Mutating an Antibody Fv Against a Nucleoside Triphosphate Pyrophosphohydrolase

The target is a nucleoside triphosphate pyrophosphohydrolase from Roseobacteraceae, and the binder is an antibody Fv made of a heavy chain variable domain (HC) and a light chain variable domain (LC).

Target sequence: MTTTYEEFSGAKIALIEGTRVVTYLRDNKPEIPFPGLWDLAGGGQENSETPEQCALRETKEEFGLDIDASRVVWRERCQAFTDTTKHSYFLVAHITPTEIATICFGDEGQYWQMMEIEAFLSHPKAIPQLQERLARFLSSQNC
Starting Fv, HC then LC: VH: QVQLLESGAVLARPGTSVKISCKASGFDFLYEFLHWVKQRPGQGLEWIGGNFFAKGVEMYDPKFQGRVTITADTSTSTVFMELSSLRSEDTAVYYCARSWESVLDYWGQGTLVTVSS VL: DIQMTQSPSSLSASVGDRVTITCKASQDIQILLSWYQQKPEKAPKSLIYYADVLLDGVPSRFSGSGSGTDYTLTISSLQPEDFATYYCLQSFEYPRTFGGGTKVEIK

Predicted structure:
């Protein structure tokens, strides 16, 4: 019996405006993964969500942004690092200054910021898989 | 096919500089993380630094900060590493390598730098 | 900086033996660990990333395991071509750091 959905560990999304990306600093709690590191929007799959539904639900929860799935311009299926028996997804969408102005940061994490992509890519305390996955998106745009 | 071809062995004197090269083919090196790794004779591997040239990103181990300069020539798809104020402990093989998912998946063949009077 | 302690520094084994190499990190590295094989006068070759995921073309006799601070590379049945020095690398933070290496020799 085949289902209409894929079980995956989670989805992350780079929300880009110009040269900047939405980031947040994870809580510095020893019991969570990647404590105190800079992270992107996203999280674990719930129910039978698609990768886009997952990432955009988390974006709404974490940042108060309501972004339609048609805005996603990049989707990469990746090796999951929280459960190496599964896959995860890395997505990209472009957002506007008006949307940034509406951001209302939730309770997960210390604080958020629009970070220069260059700064995120070189940050010593950013989640390293996300640095490399964002770099692959940038490479895909070079042609 | 991805390839990283390094320049040939170099003999240098203490106190001088050396500049070695790593020519990339089969991928756009400006849009990949590229790293340099040092290995002294009979010893282990030591990370030096890395770059993402398209965005001007650079990272160095503090032990090499100030003595290592990494540049690129886009017209020849070549990365250069310059090591200044050479000392005998700089005698080593120097590798360039591409990073993918935080693993160094493709390596140059290595450049031996020998520092002696 | 994260210290990577690799053991043993060397070992001797026979063809067909099971070989186990360990790396211990000075802090939790969240499975962001890769394994490399280096033969004399050659560049290293990557074997495993994310602690236990084999790269394409790596023989299935190689496997990895671990979490937190403790990680293991296993060769289930040593072959003549497996004589080499093995290194782990943590990629949890910059600077990246290698373990000291394990030289595997045939008796």
């Amino acid at each position: 019996m085949t289902t209409t959905y894929e079980e995956f560990s989670g989805a992350k999304i780079a929300l880009i405006e110009g040269t900047r990306v939405v980031t947040y600093l994870r809580d510095n709690k020893p019991e969570i993964p990647f404590p105190g590191l800079w992270d992107l929007a996203g999280g674990g799959q719930e129910n039978s969500e698609t990768p886009e539904q997952c990432a955009l639900r988390e974006t709404k929860e974490e940042f108060g942004l309501d972004i339609d799935a048609s805005r996603v311009v990049w989707r990469e299926r990746c090796q999951a690092f929280t459960d190496t028996t599964k896959h995860s997804y890395f997505l990209v969408a472009h957002i506007t200054p008006t949307e940034i102005a509406t951001i209302c940061f939730g309770d997960e994490g210390q604080y958020w910021q629009m970070m220069e992509i260059e700064a995120f890519l070189s940050h010593p305390k950013a989640i390293p898989q996300l640095q490399e996955r964002l770099a692959r998106f940038l490479s895909s745009q070079n042609c | 096919q991805v390839q990283l071809l390094e320049s040939g062995a170099v003999l240098a004197r203490p106190g001088t500089s050396v500049k070695i090269s790593c020519k990339a083919s089969g991928f756009d090196f400006l849009y990949e993380f590229l790293h340099w790794v040092k290995q002294r004779p009979g010893q282990g591997l030591e990370w030096i630094g890395g770059n993402f040239f398209a965005k001007g990103v650079e990272m160095y181990d503090p032990k090499f900060q100030g003595r290592v300069t990494i540049t690129a020539d886009t017209s020849t798809s070549t990365v250069f590493m310059e090591l200044s104020s050479l000392r005998s402990e700089d005698t080593a093989v120097y590798y360039c390598a591409r990073s993918w998912e935080s693993v160094l998946d493709y390596w140059g063949q290595g450049t031996l730098v020998t520092v002696s009077s | 900086d994260i210290q990577m302690t690799q053991s043993p520094s060397s070992l001797s084994a026979s063809v067909g033996d099971r070989v186990t190499i360990t790396c211990k990190a000075s802090q939790d590295i969240q499975i962001l660990l890769s394994w490399y094989q280096q033969k004399p006068e050659k560049a290293p070759k990557s074997l495993i990333y994310y602690a236990d995921v084999l790269l394409d073309g790596v023989p299935s006799r190689f496997s990895g395991s671990g979490s937190g601070t403790d990680y293991t590379l296993t060769i289930s049945s040593l072959q003549p071509e497996d004589f080499a020095t093995y290194y782990c690398l943590q990629s949890f933070e910059y600077p990246r750091t290698f373990g000291g290496g394990t030289k595997v020799e045939i008796k």

Residues are numbered sequentially along each chain as shown, not by an antibody numbering scheme. The structures and binding effects described here are plausible, but all were computed and none was measured.

The site has two halves. HC lay mainly over target helices, where L121, A135 and L138 offered a greasy surface edged by charged E118, E132, R133 and R136. In the starting model, HC Y31, F33, F52, K55 and V57 covered this surface, while HC S99 hydrogen-bonded to target E132 and HC E101 formed salt bridges with target R133 and R136. LC faced mostly loops and strands. LC Q30, L32 and F92 sat against target F34, LC Y49, Y50 and V53 lay on target Q79, LC D52 hydrogen-bonded to target T84, and LC E93 paired with target K125.

Each step below tested one or two mutations on the running best, meaning the best design up to that point.

1. The first step combined HC K to M at position 55 (CDR-H2) with LC E to L at position 93 (CDR-L3). HC K55 had packed on target E118, L121 and L138, and LC E93 had made a salt bridge with target K125. The double mutant ranked better than the start and became the running best. HC M55 now packed on target I117, E118 and L121, while LC L93 only grazed L37, P124 and K125. Methionine's uncharged side chain probably suits the greasy helix surface better than lysine's, but the two mutations were never separated, so neither can claim the gain.

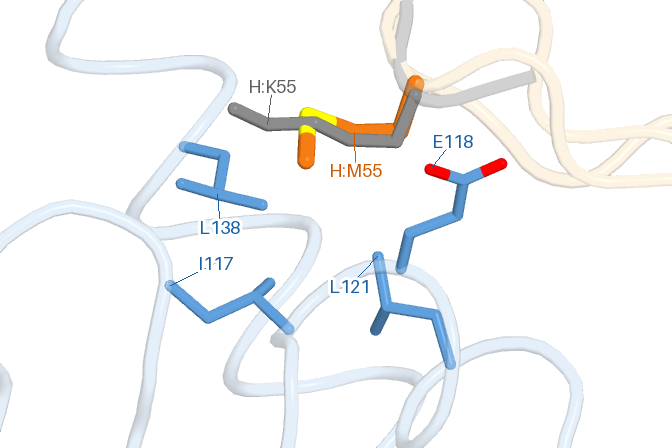
HC K to M at position 55, with the old side chain in gray, the new one in orange, and target I117, E118, L121 and L138 in blue. These views use one predicted model apiece and draw its polar contacts as dashes; only those that persist from model to model count as bonds in the text.

2. Next came HC Y to F at position 31 (CDR-H1), which removes only a hydroxyl. HC Y31 had packed on target L138, S139 and N142. The predicted effect was negligible, and the running best stayed as it was. HC F31 touched the same three residues, which suggests that the ring does most of the work here and the hydroxyl adds little.

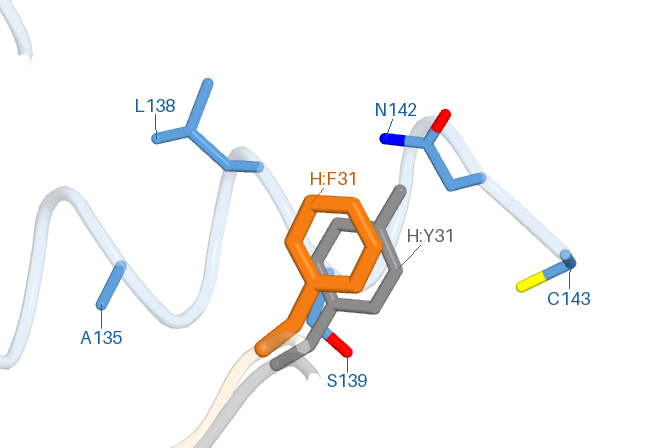
HC Y to F at position 31, near target A135, L138, S139, N142 and C143.

3. This step tested LC R to N at position 96 (CDR-L3). LC R96 had made only slight contact with target P128. The mutation was predicted to destabilize the complex, so it was dropped. LC N96 had no steady contact with the target at all. Asparagine is shorter and uncharged, but so little contact was lost that the model does not really account for the result.

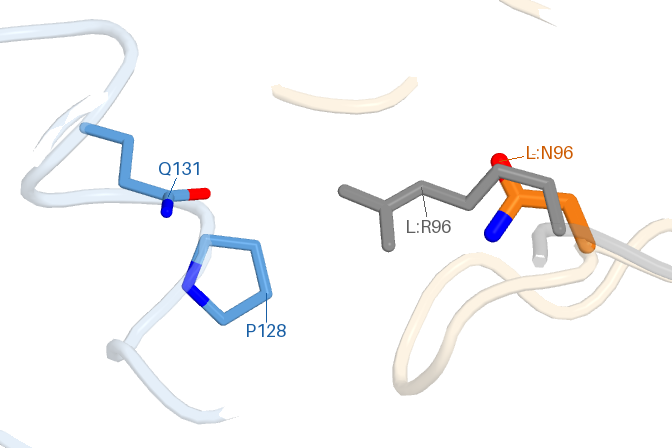
LC R to N at position 96, near target P128 and Q131.

4. Two mutations were paired here: HC M to T at position 59 (CDR-H2) and LC Y to M at position 94 (CDR-L3). HC M59 had packed on target S122, and LC Y94 had lightly touched target P124 and Q131. The pair was predicted to be harmless but no improvement, and the running best was kept. HC T59 made weaker contact with S122, LC M94 packed on P124, and the unmutated LC R96 gained a salt bridge with target E132. These small losses and gains may have offset one another.

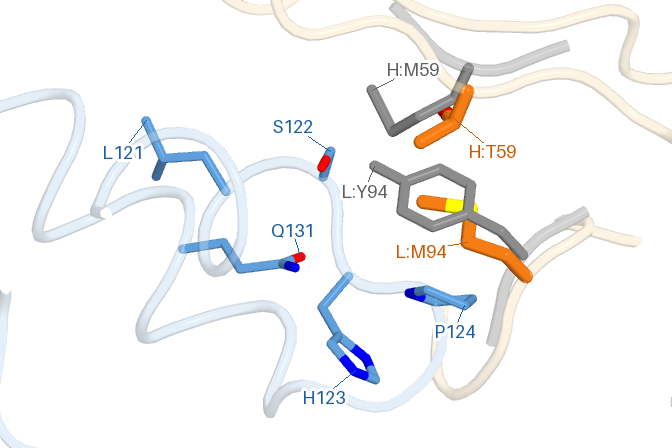
HC M to T at position 59 and LC Y to M at position 94, near target L121, S122, H123, P124 and Q131.

5. HC position 31 was then changed from Y to L. As before, HC Y31 started out packed on target L138, S139 and N142. This time the modelled interaction got weaker, and the mutation was not kept. HC L31 packed on target S139 and C143 instead, and nearby contacts disappeared too: HC F52 with L121, and HC M55 with I117 and E118. Phenylalanine had been tolerated here, so the likely problem is the loss of a flat aromatic ring.

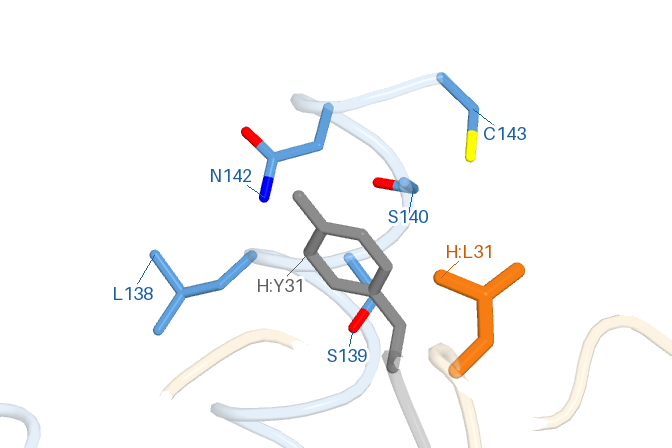
HC Y to L at position 31, near target L138, S139, S140, N142 and C143.

6. The sixth step joined HC S to Q at position 102 (CDR-H3) with LC Y to F at position 94. HC S102 had made light contact with target P128 and E132, and LC Y94 with target P124 and Q131. Together the mutations were expected to hurt binding, and neither was carried forward. Yet HC Q102 gained contacts: it packed on P128 and E132 and hydrogen-bonded to both, while LC F94 still made only light contact. The contacts do not explain the drop, a reminder that more hydrogen bonds in a model need not mean a better prediction.

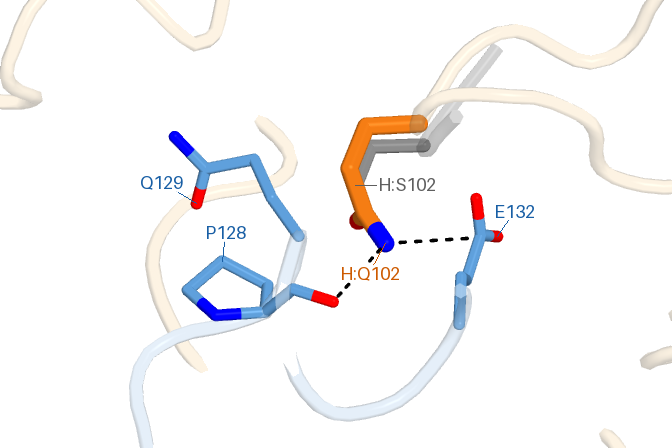
HC S to Q at position 102, near target P128, Q129 and E132.

7. HC position 102 was tested again, now with S to T alone. The old serine still had only its light contact with target P128 and E132. The mutation was predicted to stabilize the complex, and it joined the running best. HC T102 packed on P128, and HC F33 now also packed on target Q131. Threonine's extra methyl group probably gives the proline a little more nonpolar surface to rest against.

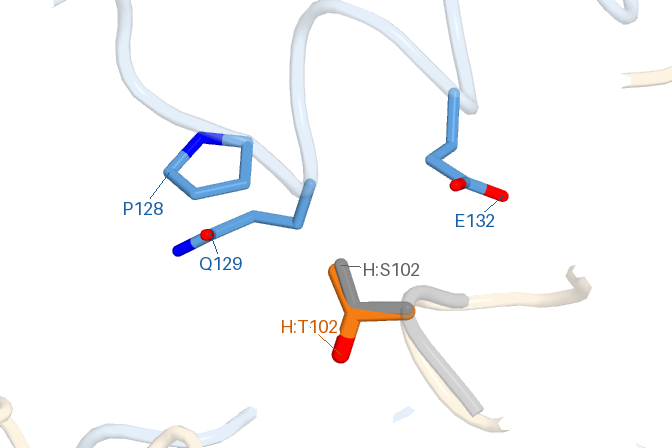
HC S to T at position 102, near target P128, Q129 and E132.

8. On the light chain, V was changed to T at position 53 (CDR-L2). LC V53 had packed on target Q79 and T84. The mutant ranked worse and was set aside. LC T53 kept only faint contact with the same two residues. The two side chains are similar in size, so the likely cost is a polar hydroxyl where valine had a methyl group.

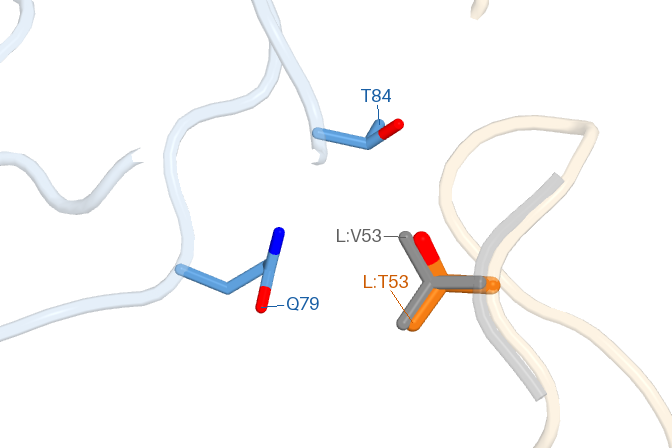
LC V to T at position 53, near target Q79 and T84.

9. Two light-chain aromatics were replaced together: LC Y to L at position 50 (CDR-L2) and LC F to L at position 92 (CDR-L3). LC Y50 had packed on target Q79 and F81, and LC F92 on target F34 and L37. The pair was predicted to be helpful and was carried forward as the new running best. LC L50 kept both of its contacts, whereas LC L92 kept F34 but lost L37, and LC I31 lost its packing on F81. On the heavy chain, the E101 backbone and the T102 side chain each gained a hydrogen bond to target Q129. Those new bonds may explain the gain, but the separate contribution of each leucine is unknown.

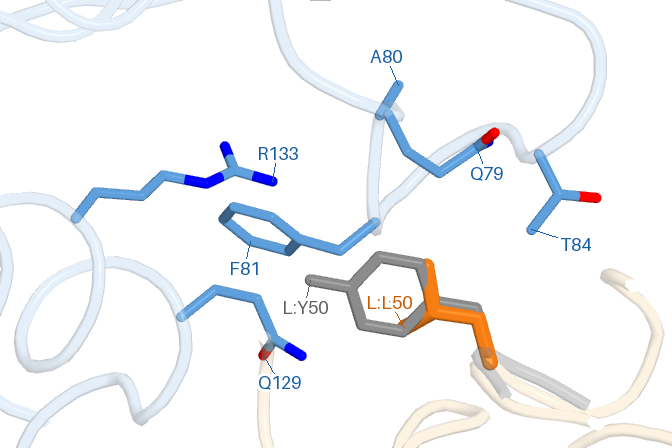
LC Y to L at position 50, near target Q79, A80, F81, T84, Q129 and R133.

10. In CDR-H2, HC F to Y at position 52 was combined with HC V to K at position 57. HC F52 had packed on target L121 and A135, and HC V57 on target E118, L121 and S122. The double mutant was predicted to weaken binding, and the running best stood. HC Y52 kept its contacts, but HC K57 only brushed E118 and S122. The loss of valine's nonpolar packing is the likelier cause, although the pair was not split to check.

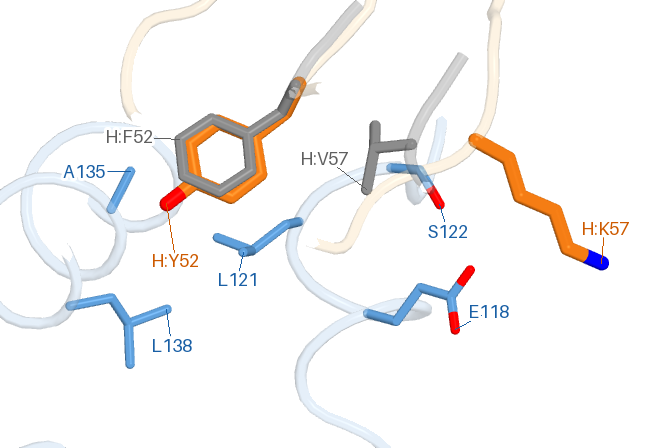
HC F to Y at position 52 and HC V to K at position 57, near target E118, L121, S122, A135 and L138.

11. Here HC F to R at position 33 (CDR-H1) was paired with LC Y to Q at position 49 (framework). HC F33 had packed on target L121, Q131, E132 and A135, and LC Y49 on target Q79. The prediction was far worse, and both mutations were rejected. The HC R33 side chain hydrogen-bonded to the backbone of L121 but lost the old packing, and LC Q49 had no steady contact. The hydrogen bonds from HC E101 and T102 to target Q129 vanished as well. Putting a charged side chain in place of a greasy ring is a plausible cause, though LC Q49 may have contributed.

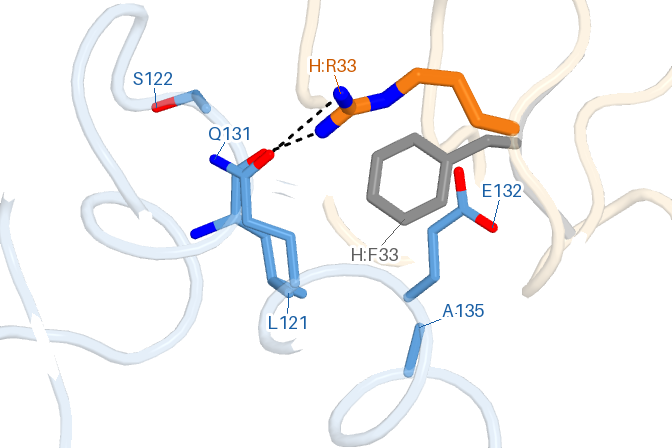
HC F to R at position 33, near target L121, S122, Q131, E132 and A135.

12. HC F to M at position 52 was tested alone. HC F52 had packed on target L121 and A135. The mutant ranked level with the running best and did not replace it. HC M52 kept A135 but lost L121, and HC V57 lost E118, while HC D28 gained a hydrogen bond to target S139. Methionine is also large and nonpolar, which may be why the change was tolerated.

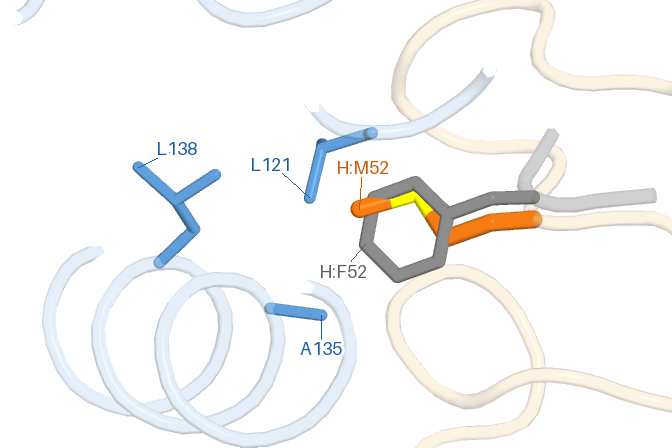
HC F to M at position 52, near target L121, A135 and L138.

13. HC Y to H at position 31 was paired with LC Y to K at position 94. HC Y31 had packed on target L138, S139 and N142, and LC Y94 on target P124. No meaningful change was predicted, so the running best remained. HC H31 packed only on S139, and LC K94 kept P124 and added a hydrogen bond to target Q131, while LC L93 lost its packing on K125. Histidine is still a flat aromatic ring, which may have limited the damage.

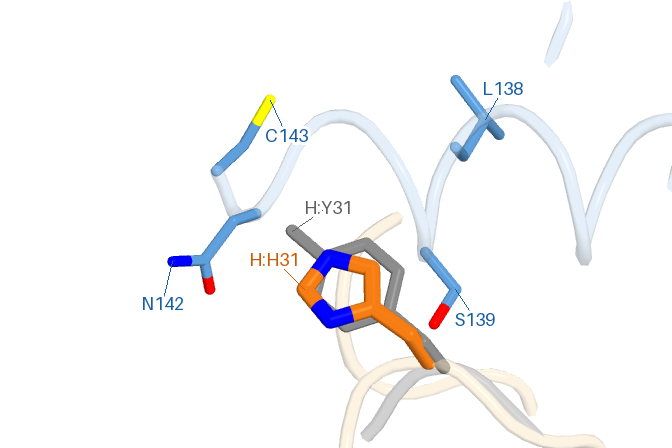
HC Y to H at position 31, near target L138, S139, N142 and C143.

14. HC position 33 was changed again, from F to D, together with LC L to M at position 32 (CDR-L1). HC F33 had packed on target L121, Q131, E132 and A135, and LC L32 on target F34 and P128. The pair was predicted to be strongly harmful and was discarded. HC D33 sat close to E132, which carries the same negative charge, while LC M32 still packed on F34 and now on Q129. Repulsion between the two acids, added to the lost ring, is the likely reason.

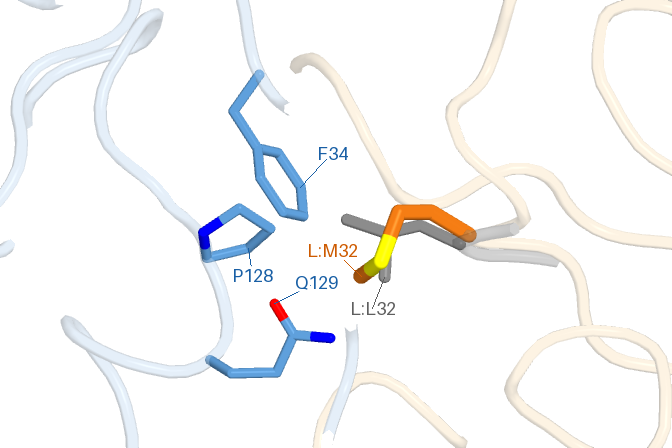
LC L to M at position 32, near target F34, P128 and Q129.

15. The last step changed HC F to I at position 33, with no partner mutation. The phenylalanine had the same four target contacts as before. Even this greasy replacement was expected to hurt badly, and the running best was left unchanged. HC I33 packed only on E132. HC M55 lost I117, and HC E101 lost both its hydrogen bond to Q129 and its packing on R133. Isoleucine is nonpolar but smaller and not aromatic, so greasiness alone does not seem to be enough here.

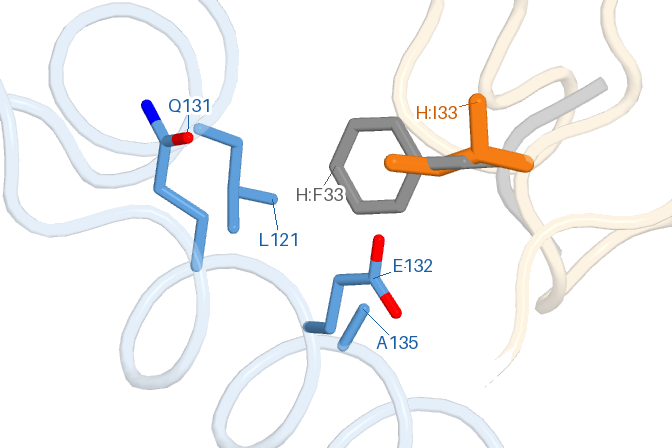
HC F to I at position 33, near target L121, Q131, E132 and A135.

The overall best was therefore the design reached at step 9. It carries HC K55M and S102T with LC Y50L, F92L and E93L, and it is predicted to bind far better than the start.

Final Fv, HC then LC: VH: QVQLLESGAVLARPGTSVKISCKASGFDFLYEFLHWVKQRPGQGLEWIGGNFFAMGVEMYDPKFQGRVTITADTSTSTVFMELSSLRSEDTAVYYCARSWETVLDYWGQGTLVTVSS VL: DIQMTQSPSSLSASVGDRVTITCKASQDIQILLSWYQQKPEKAPKSLIYLADVLLDGVPSRFSGSGSGTDYTLTISSLQPEDFATYYCLQSLLYPRTFGGGTKVEIK

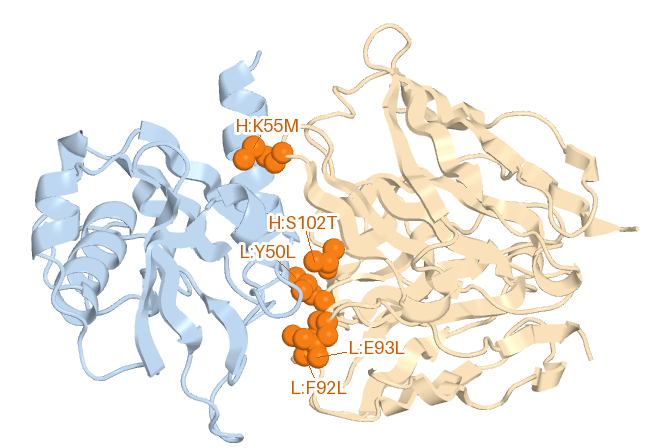
The whole final complex, with the target in pale blue, the binder in pale orange, and the side chains that differ from the start as orange spheres.

What does this target want from a binder? The predictions favor a nonpolar heavy-chain surface over target L121, A135 and L138. HC position 33 matters most: it wants phenylalanine, and arginine, aspartate and isoleucine all ranked far worse, the last of them on its own. HC position 31 wants a flat aromatic ring, not leucine. HC position 52 accepts phenylalanine or methionine. Methionine at HC 55 and valine at HC 57 look favorable, but both were judged only in paired steps.

At HC position 102, a small threonine is favored against target P128, and the longer glutamine came with a worse result in a pair. HC S99 and E101 were never mutated, but their polar and charged contacts with target E132, R133 and R136 persist in the final model and seem worth keeping.

On the light chain, the predictions favor valine over threonine at position 53 and arginine over asparagine at position 96. Leucines at 50, 92 and 93 belong to the best design, though none was tested alone. LC position 94 seems tolerant, while LC 32 and 49 changed only alongside HC 33 and cannot be judged. Above all, avoid placing charge or losing the aromatic ring at HC 33, and do not count on extra hydrogen bonds to make a design better.